# Reading a minibinder interface with a DUF982 protein

Target, a DUF982 domain-containing protein from an unclassified Mesorhizobium: MTCERDVGTFEEPVTVLLSSGKVSVSSTREAAEMLLYRWPIGETGRRIQARMACMKVLGGGSAPEVARVAFLNAAKEAKILTA

Starting design, a 94-residue minibinder: SKEVFQGYKASERAFLALIIVASELGVNIKNNVDIPDGYDGMTAKEIMKRLKKDIKKLKKLKKKKQKNPKYAKLVKAIDDVIKAYKAFYKALSQ

The two are predicted to dock like this:
């Protein structure tokens, strides 16, 4: 019951292309870690918005899709979103 | 100001890092501290009052967890948020 909510599992993964290769991001916790430590561009409004969405989901106040959408938008801005 | 915005961003990053660690350890942050949702429409004095309140809640959570080595990463993350909140408070006070 609570394990999937603890990581904020996405209904569908978001795949991004980093310099290390493709990474499939399947949870809000994975997205948050990437936004904090592995993001390929500097600070932007969309990166900040995505971190805030992840915070709300992992804190229990929002559904994981909220973070997935925000992360996807930040990845589009960073030009790393891939099929 | 530039220092205020940097303080806000550092505080946001520190809190997200805390939430990640809490998630890994099964600790419910929402029951212990307020989740920041921004400070839109608040004066510097109002934000400073909120930060003082939040620091108190963080210190209480730290006390509950600090004797159990299972929570060492959580205690470190709490300390990082307190440090960031104090720096943000200082920037607001100038």
């Amino acid at each position: 019951m609570t394990c999937e909510r603890d990581v904020g599992t996405f209904e569908e993964p978001v795949t991004v292309l980093l310099s290390s290769g493709k990474v499939s991001v399947s949870s809000t916790r994975e997205a948050a870690e990437m936004l904090l430590y592995r993001w390929p561009i500097g600070e932007t409004g969309r990166r900040i918005q995505a971190r805030m969405a992840c915070m709300k989901v992992l804190g229990g106040g929002s559904a994981p899709e909220v973070a997935r959408v925000a992360f996807l938008n930040a990845a589009k801005e960073a030009k790393i979103l891939t099929a | 100001s530039k220092e205020v915005f940097q303080g806000y961003k550092a505080s946001e990053r520190a809190f997200l890092a805390l939430i990640i660690v809490a998630s890994e350890l099964g600790v419910n942050i929402k029951n212990n501290v307020d989740i920041p949702d921004g400070y839109d429409g608040m004066t510097a004095k109002e934000i400073m009052k909120r930060l003082k309140k939040d620091i108190k809640k963080l210190k209480k959570l730290k006390k509950k967890k600090q004797k159990n080595p299972k929570y060492a990463k959580l205690v470190k993350a709490i300390d990082d948020v307190i440090k960031a909140y104090k720096a943000f408070y200082k920037a607001l006070s100038q």

The site is mostly helical. Target Ala32, Leu36, Cys54, Met55 and Leu58 form a nonpolar patch, bordered by the target's charged Arg29, Glu33, Glu43 and Arg51. The binder lays its first helix across this patch and reaches target Met55 with a loop as well.

Every structure and effect on binding here is computed, not measured. Each mutant is compared with the current lead, initially the starting design, and its mutations carry forward only where stated. Residues belong to the binder unless marked as the target's.

## The first helix and its neighboring loop

Q: What follows from F5M, early in the helix, and D37M, in the loop?

A: The mutant ranks about the same. Met5 loses the light touch of Phe5 on target Ile48, while Met37 rests against target Lys56, where Asp37 only grazed target Met52. These peripheral changes may cancel, or both may matter little.

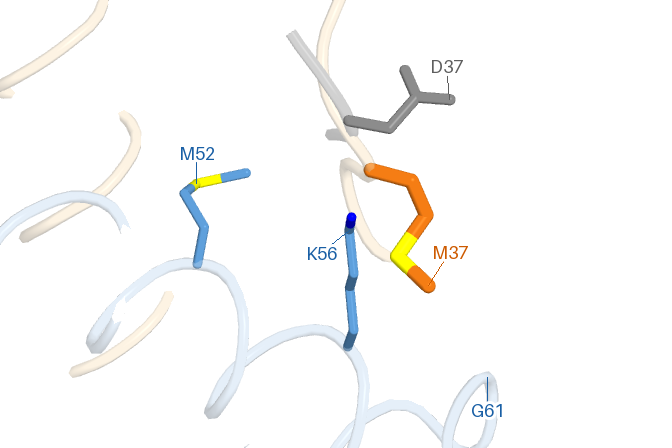
D37M near target Met52, Lys56 and Gly61, with the old side chain gray, the new one orange and target residues blue. Only one of the repeated predictions is pictured each time, with dashes for its possible hydrogen bonds; the text follows the consensus of the predictions, so the two can differ.

Q: How do A17L in the helix and I35V in the loop fare?

A: They rank worse. Leu17 presses on target Leu36 and Tyr37, which alanine hardly reached, and Val35 still meets target Met55 and Gly59. However, Arg13 loses its salt bridge to target Glu43 and Ile20 leaves target Arg29, so the added bulk may shift the helix.

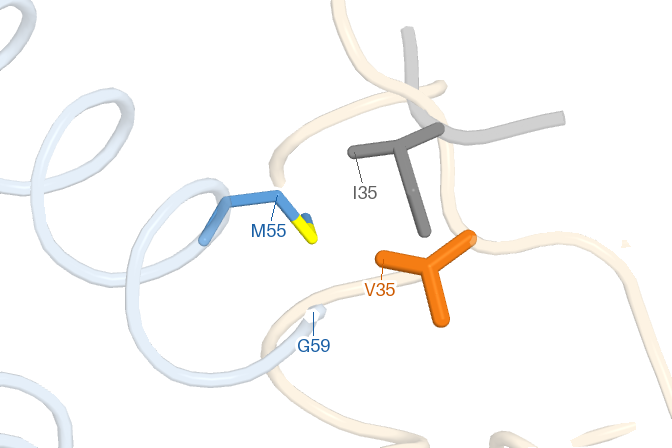
I35V beside target Met55 and Gly59.

Q: What happens in mid-helix with A17F and I19G?

A: The result ranks far worse. Phe17 merely brushes target Tyr37, while Gly19 gives up isoleucine's packing on target Met55 and Leu58. The bridge from Arg13 to target Glu43 also breaks. Lost packing and glycine's poor helix propensity probably outweigh new contacts at Glu24 and Lys30.

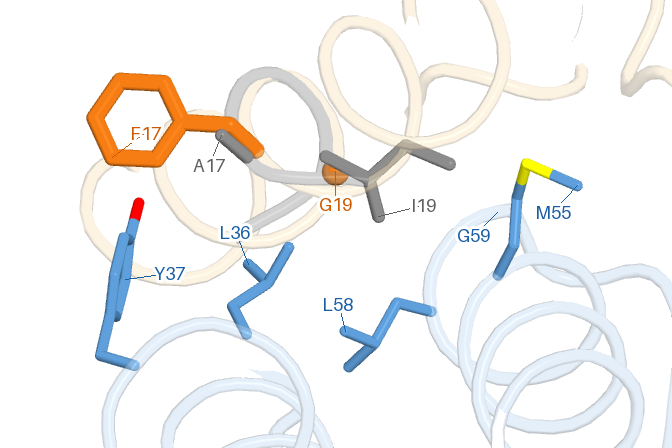
I19G and A17F with target Leu36, Tyr37, Met55 and Leu58.

## The helix center and its flanks

Q: Where do L16Q and A17S place the design?

A: It ranks far worse, with no reliable bound arrangement. Leu16 sat among target Ala32, Leu36, Arg51, Cys54 and Met55, whereas Ala17 made little contact. Burying a polar amide in that largely nonpolar pocket is the likelier cost.

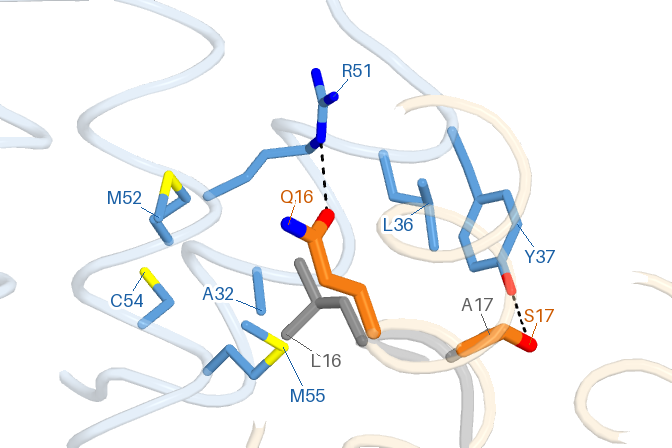
L16Q and A17S with target Ala32, Leu36, Tyr37 and Met55.

Q: What is the effect of E12P with E24V?

A: This pair ranks far worse and cannot be placed with confidence. Glu12 formed a salt bridge with target Arg51, and Glu24 lay against target Arg29. Proline removes the bridging charge and lacks the backbone NH a helix relies on, so it may distort the binding face.

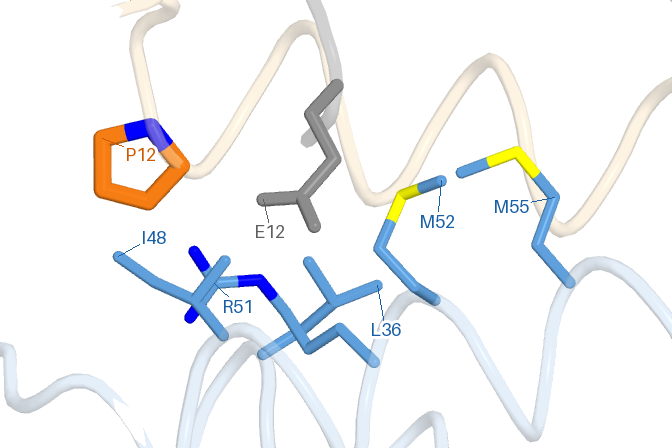
E12P laid onto the earlier design's pose, near target Ile48, Arg51 and Met52.

Q: How does R13Q with L16F compare?

A: It ranks far worse, and its position on the target is uncertain. Glutamine cannot reproduce the charge pairing of Arg13 with target Glu43, and a rigid ring may crowd the pocket that held Leu16.

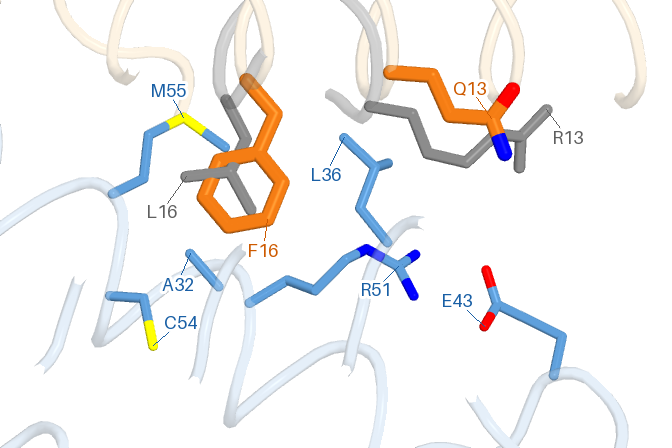
L16F and R13Q among target Leu36, Glu43, Arg51 and Met55.

Q: What do the aromatic mutations I19F and E24W do?

A: The ranking is essentially unchanged. Phe19 keeps target Leu58 but trades target Met55 for Gly59. Trp24 stays against target Arg29 and replaces a like-charge approach to target Glu33 with packing and a hydrogen bond. This end of the helix seems to have room for rings.

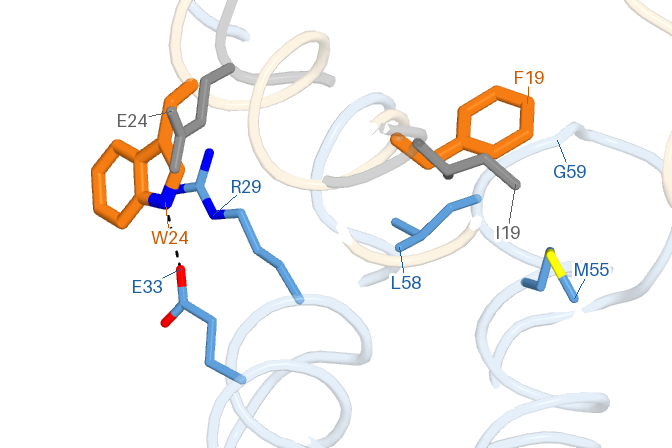
E24W and I19F with target Arg29, Glu33, Leu58 and Gly59.

Q: What if L16F accompanies I20D?

A: The mutant ranks worse. Phe16 keeps leucine's neighbors and adds target Leu58. Asp20 exchanges packing on target Arg29 and Ala32 for salt bridges to target Arg5 and Arg29. Meanwhile Arg13 parts from target Leu36 and Glu43, suggesting that the new contacts displace more useful ones.

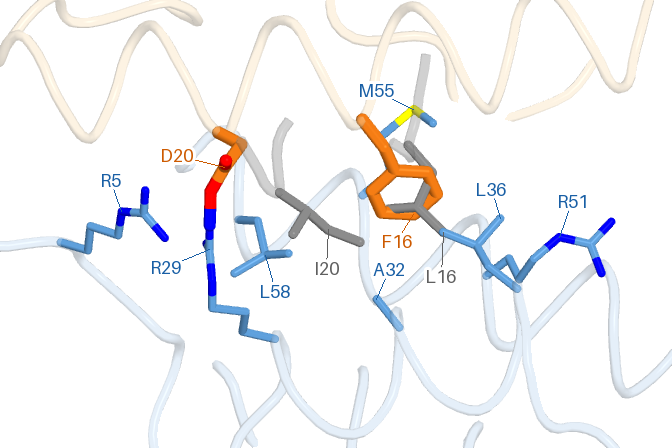
L16F and I20D with target Arg5, Arg29, Leu36 and Leu58.

## The rim and the central pocket

Q: What comes of K9V in the helix and K30Y in the loop?

A: The mutant ranks better and becomes the current lead. Val9 keeps lysine's contact with target Glu43, while Phe5 takes over at target Ile48. Tyr30 lies on target Leu58 and Gly59, an edge Lys30 only skimmed, and Arg13 gains a hydrogen bond to the backbone of target Leu36. The ring plausibly covers this rim better, though either mutation could be responsible.

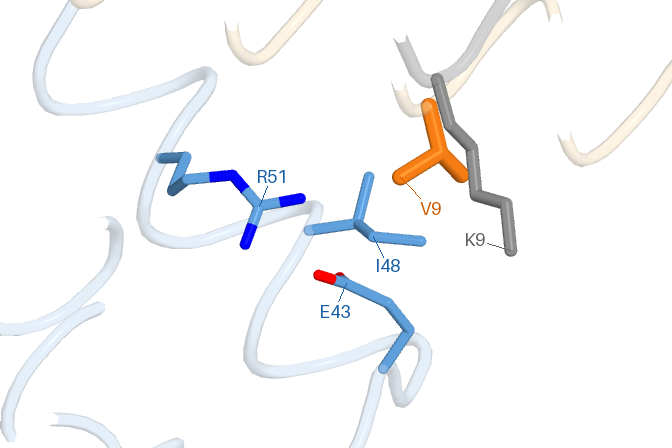
K9V near target Glu43, Ile48 and Arg51.

Q: How does the current lead respond to E12D and L16F?

A: With them it ranks far worse, and no dependable pose emerges. Aspartate may be too short to pair with target Arg51 as Glu12 did. Phe16 is also suspect, since it has now fared poorly with three different partners.

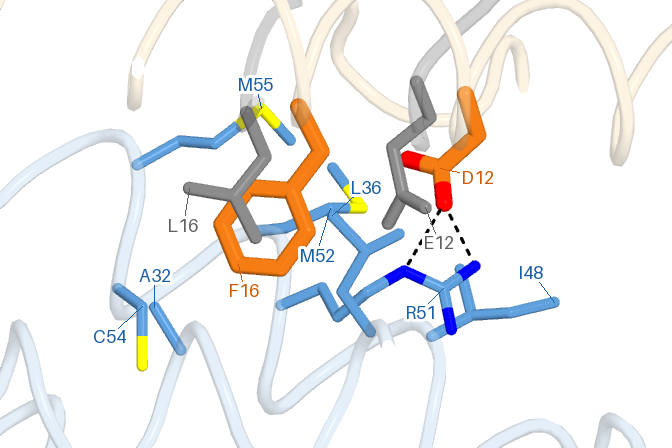
L16F and E12D among target Leu36, Arg51, Met52 and Met55.

Q: What about F5V together with the loop mutation P36Q?

A: The design ranks worse. Phe5 rested on target Ile48 and Pro36 on target Met55, and neither replacement holds a lasting contact. Valine is probably too short, and glutamine too polar and flexible, to cover those surfaces.

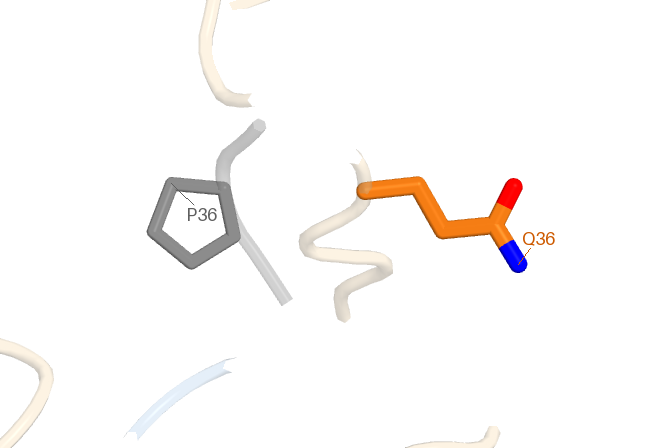
P36Q, with the old binder laid onto the new pose and no target residue near enough to draw.

Q: Where do the helix mutations A17V and S23V land?

A: They rank better, and both join the current lead. Val17 turns alanine's faint touch on target Leu36 into packing. Ser23, by now hydrogen bonded to target Arg29, gives way to a valine against target Leu58, and Glu24 forms a salt bridge with that arginine. Compact nonpolar groups appear to fill gaps without dislodging Arg13.

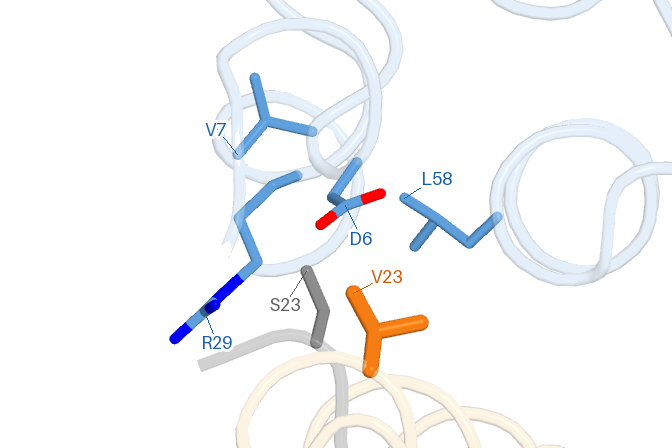
S23V with target Asp6, Val7, Arg29 and Leu58.

## Around target Glu43, Ile48 and Arg51

Q: What results from E12W in the helix and D37I in the loop?

A: The mutant ranks far worse. Trp12 keeps target Met52 and Met55 but loses glutamate's bridge to target Arg51, while Phe5 and Tyr8 come off target Ile48. The bulky ring may lift this end of the helix, a cost that Ile37's new contact with target Lys56 apparently cannot repay.

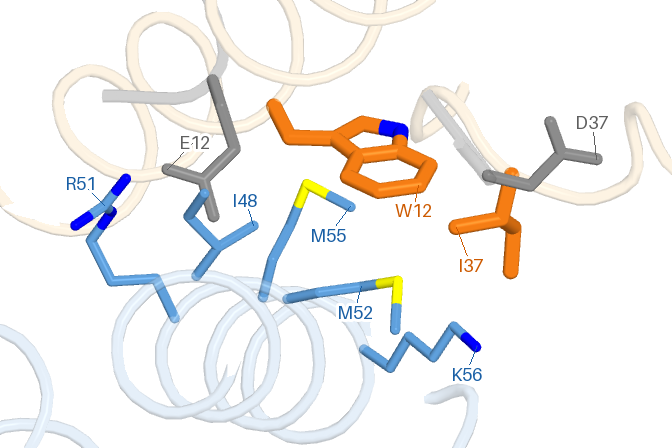
E12W and D37I with target Arg51, Met52, Met55 and Lys56.

Q: How do R13V and L16Y perform?

A: Together they rank far worse. Val13 still touches target Leu36 but cannot supply arginine's hydrogen bond to that backbone or its bridge to target Glu43. Tyr16 loses leucine's contact with target Leu36, perhaps because its larger, polar-tipped ring fits poorly.

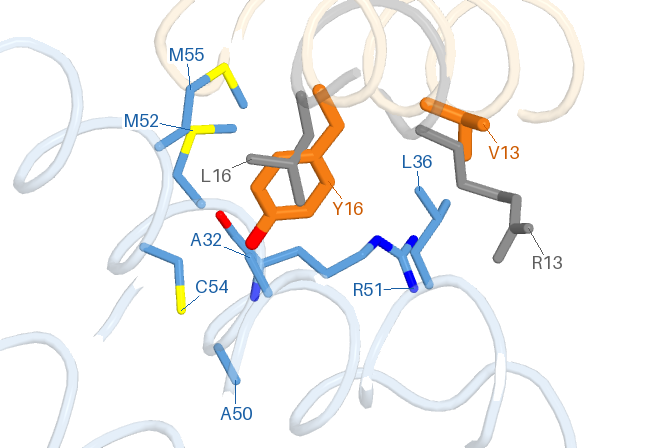
L16Y and R13V with target Ala32, Leu36, Arg51 and Met55.

Q: What changes with F5Y and V9H, early in the helix?

A: The design ranks far worse. Phe5 lay on target Glu43 and Ile48, but Tyr5 only grazes the latter. His9 meets target Ile48 instead of Glu43, Tyr8 loses that isoleucine, and Arg13 loses its hydrogen bond to target Leu36. The more polar rings seem to unsettle this cluster.

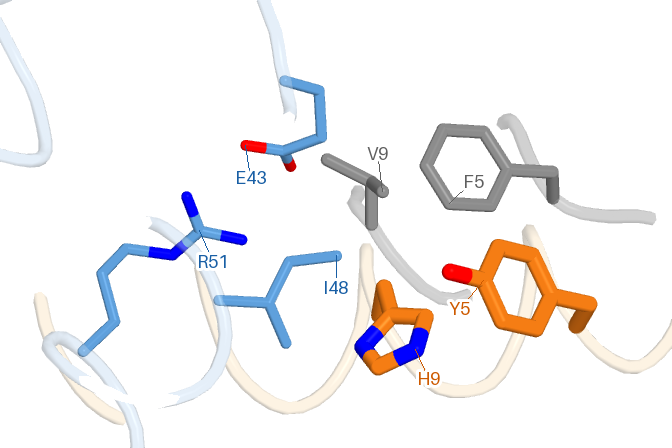
V9H and F5Y near target Glu43, Ile48 and Arg51.

Q: What is the outcome of E12N with I19T?

A: This mutant ranks better and takes over as the current lead. Asn12 replaces the salt bridge to target Arg51 with a hydrogen bond, nestles against target Ile48 and bonds to its backbone. Thr19 preserves isoleucine's contacts with target Met55 and Leu58, and Leu16 regains target Cys54. An amide both donates and accepts hydrogen bonds, which may explain the gain, although Thr19 could contribute.

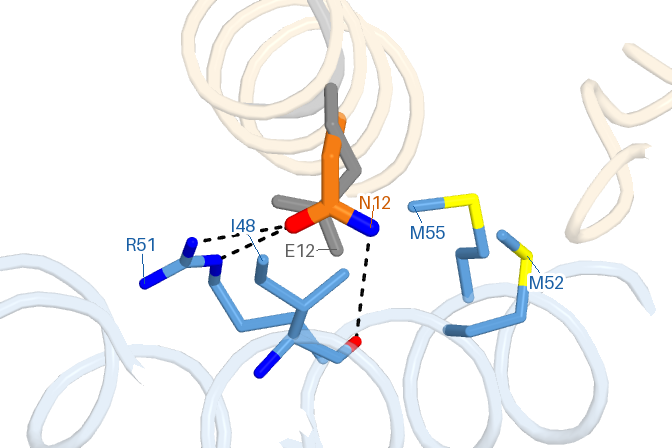
E12N with target Ile48, Arg51, Met52 and Met55.

## Around target Leu36

Q: Where do two leucines, F5L and R13L, leave the design?

A: It ranks worse. Leu5 loses phenylalanine's hold on target Glu43 and Ile48. Leu13 touches only target Arg51, forfeiting arginine's links to target Leu36 and Glu43. Relieving the like-charge crowding near target Arg47 and Arg51 seems insufficient compensation.

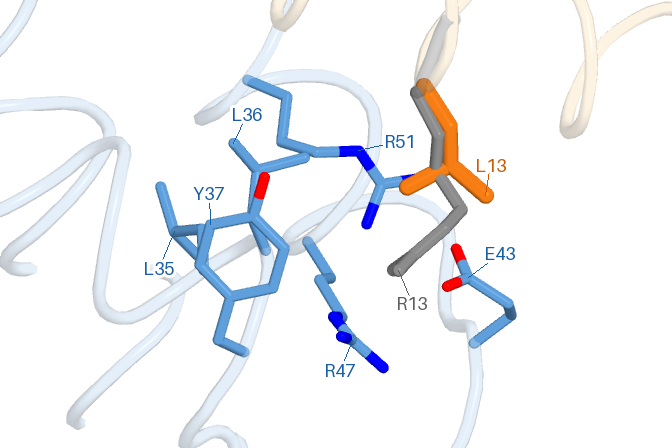
R13L among target Leu36, Glu43, Arg47 and Arg51.

Q: What follows from R13Y and L16D?

A: The pair ranks far worse, leaving no trustworthy pose to inspect. Tyrosine cannot keep Arg13's salt bridge to target Glu43, and aspartate would bring a charge into Leu16's mostly nonpolar pocket, probably at a steep cost in shed water.

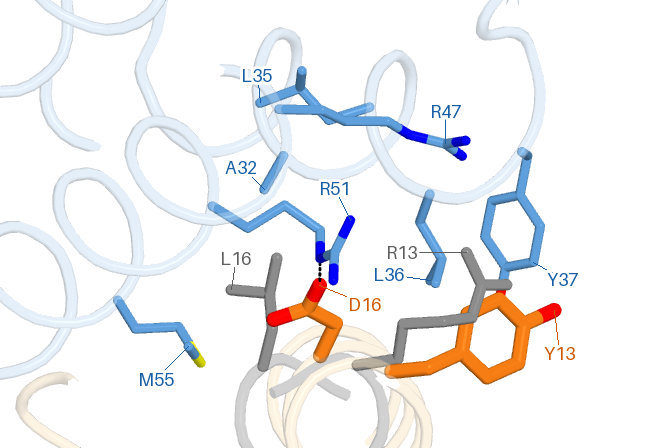
L16D and R13Y with target Ala32, Leu36, Arg51 and Met55.

Q: How does L16R fare alongside I20W?

A: The mutant ranks far worse, with its placement unresolved. Arg16 would put a positive charge where leucine lay beside target Arg51, and tryptophan may be too large for Ile20's spot against target Arg29.

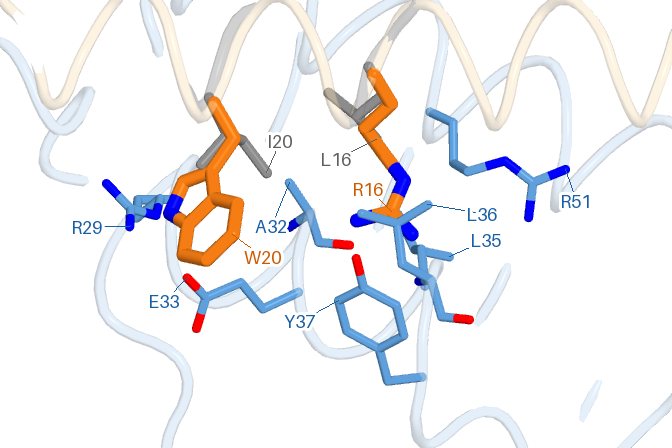
L16R and I20W laid onto the earlier design's pose, near target Arg29, Ala32, Leu36 and Arg51.

## The whole interface

The best design carries K9V, E12N, A17V, I19T, S23V and K30Y. It ranks far better than the start, and its interface is predicted with confidence.

Final sequence: SKEVFQGYVASNRAFLVLTIVAVELGVNIYNNVDIPDGYDGMTAKEIMKRLKKDIKKLKKLKKKKQKNPKYAKLVKAIDDVIKAYKAFYKALSQ

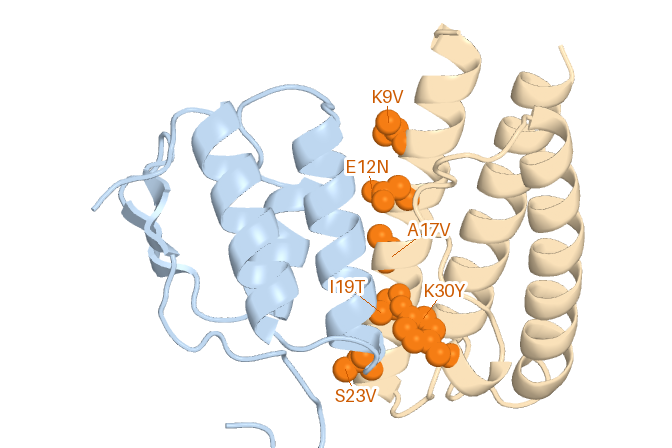
The final complex, with the target pale blue, the binder pale orange and side chains that differ from the start as orange spheres.

Because the mutations come in pairs, preferences at single positions are inferences. The predictions favor an unbroken helix with Leu16 in the pocket between target Ala32, Leu36 and Met55, and Arg13 reaching target Glu43 and the backbone of target Leu36. Position 12 suits a polar partner for target Arg51, with asparagine in the best design.

Around this core, they favor Phe5 over target Ile48, valines at 9, 17 and 23, threonine or isoleucine at 19, and Ile20 against target Arg29. In the loop, Tyr30 covers target Gly59, while Ile35 and Pro36 cover target Met55. They disfavor aromatic, polar or charged residues at 16, replacement of Arg13, proline or tryptophan at 12, bulky side chains at 17, and glycine at 19.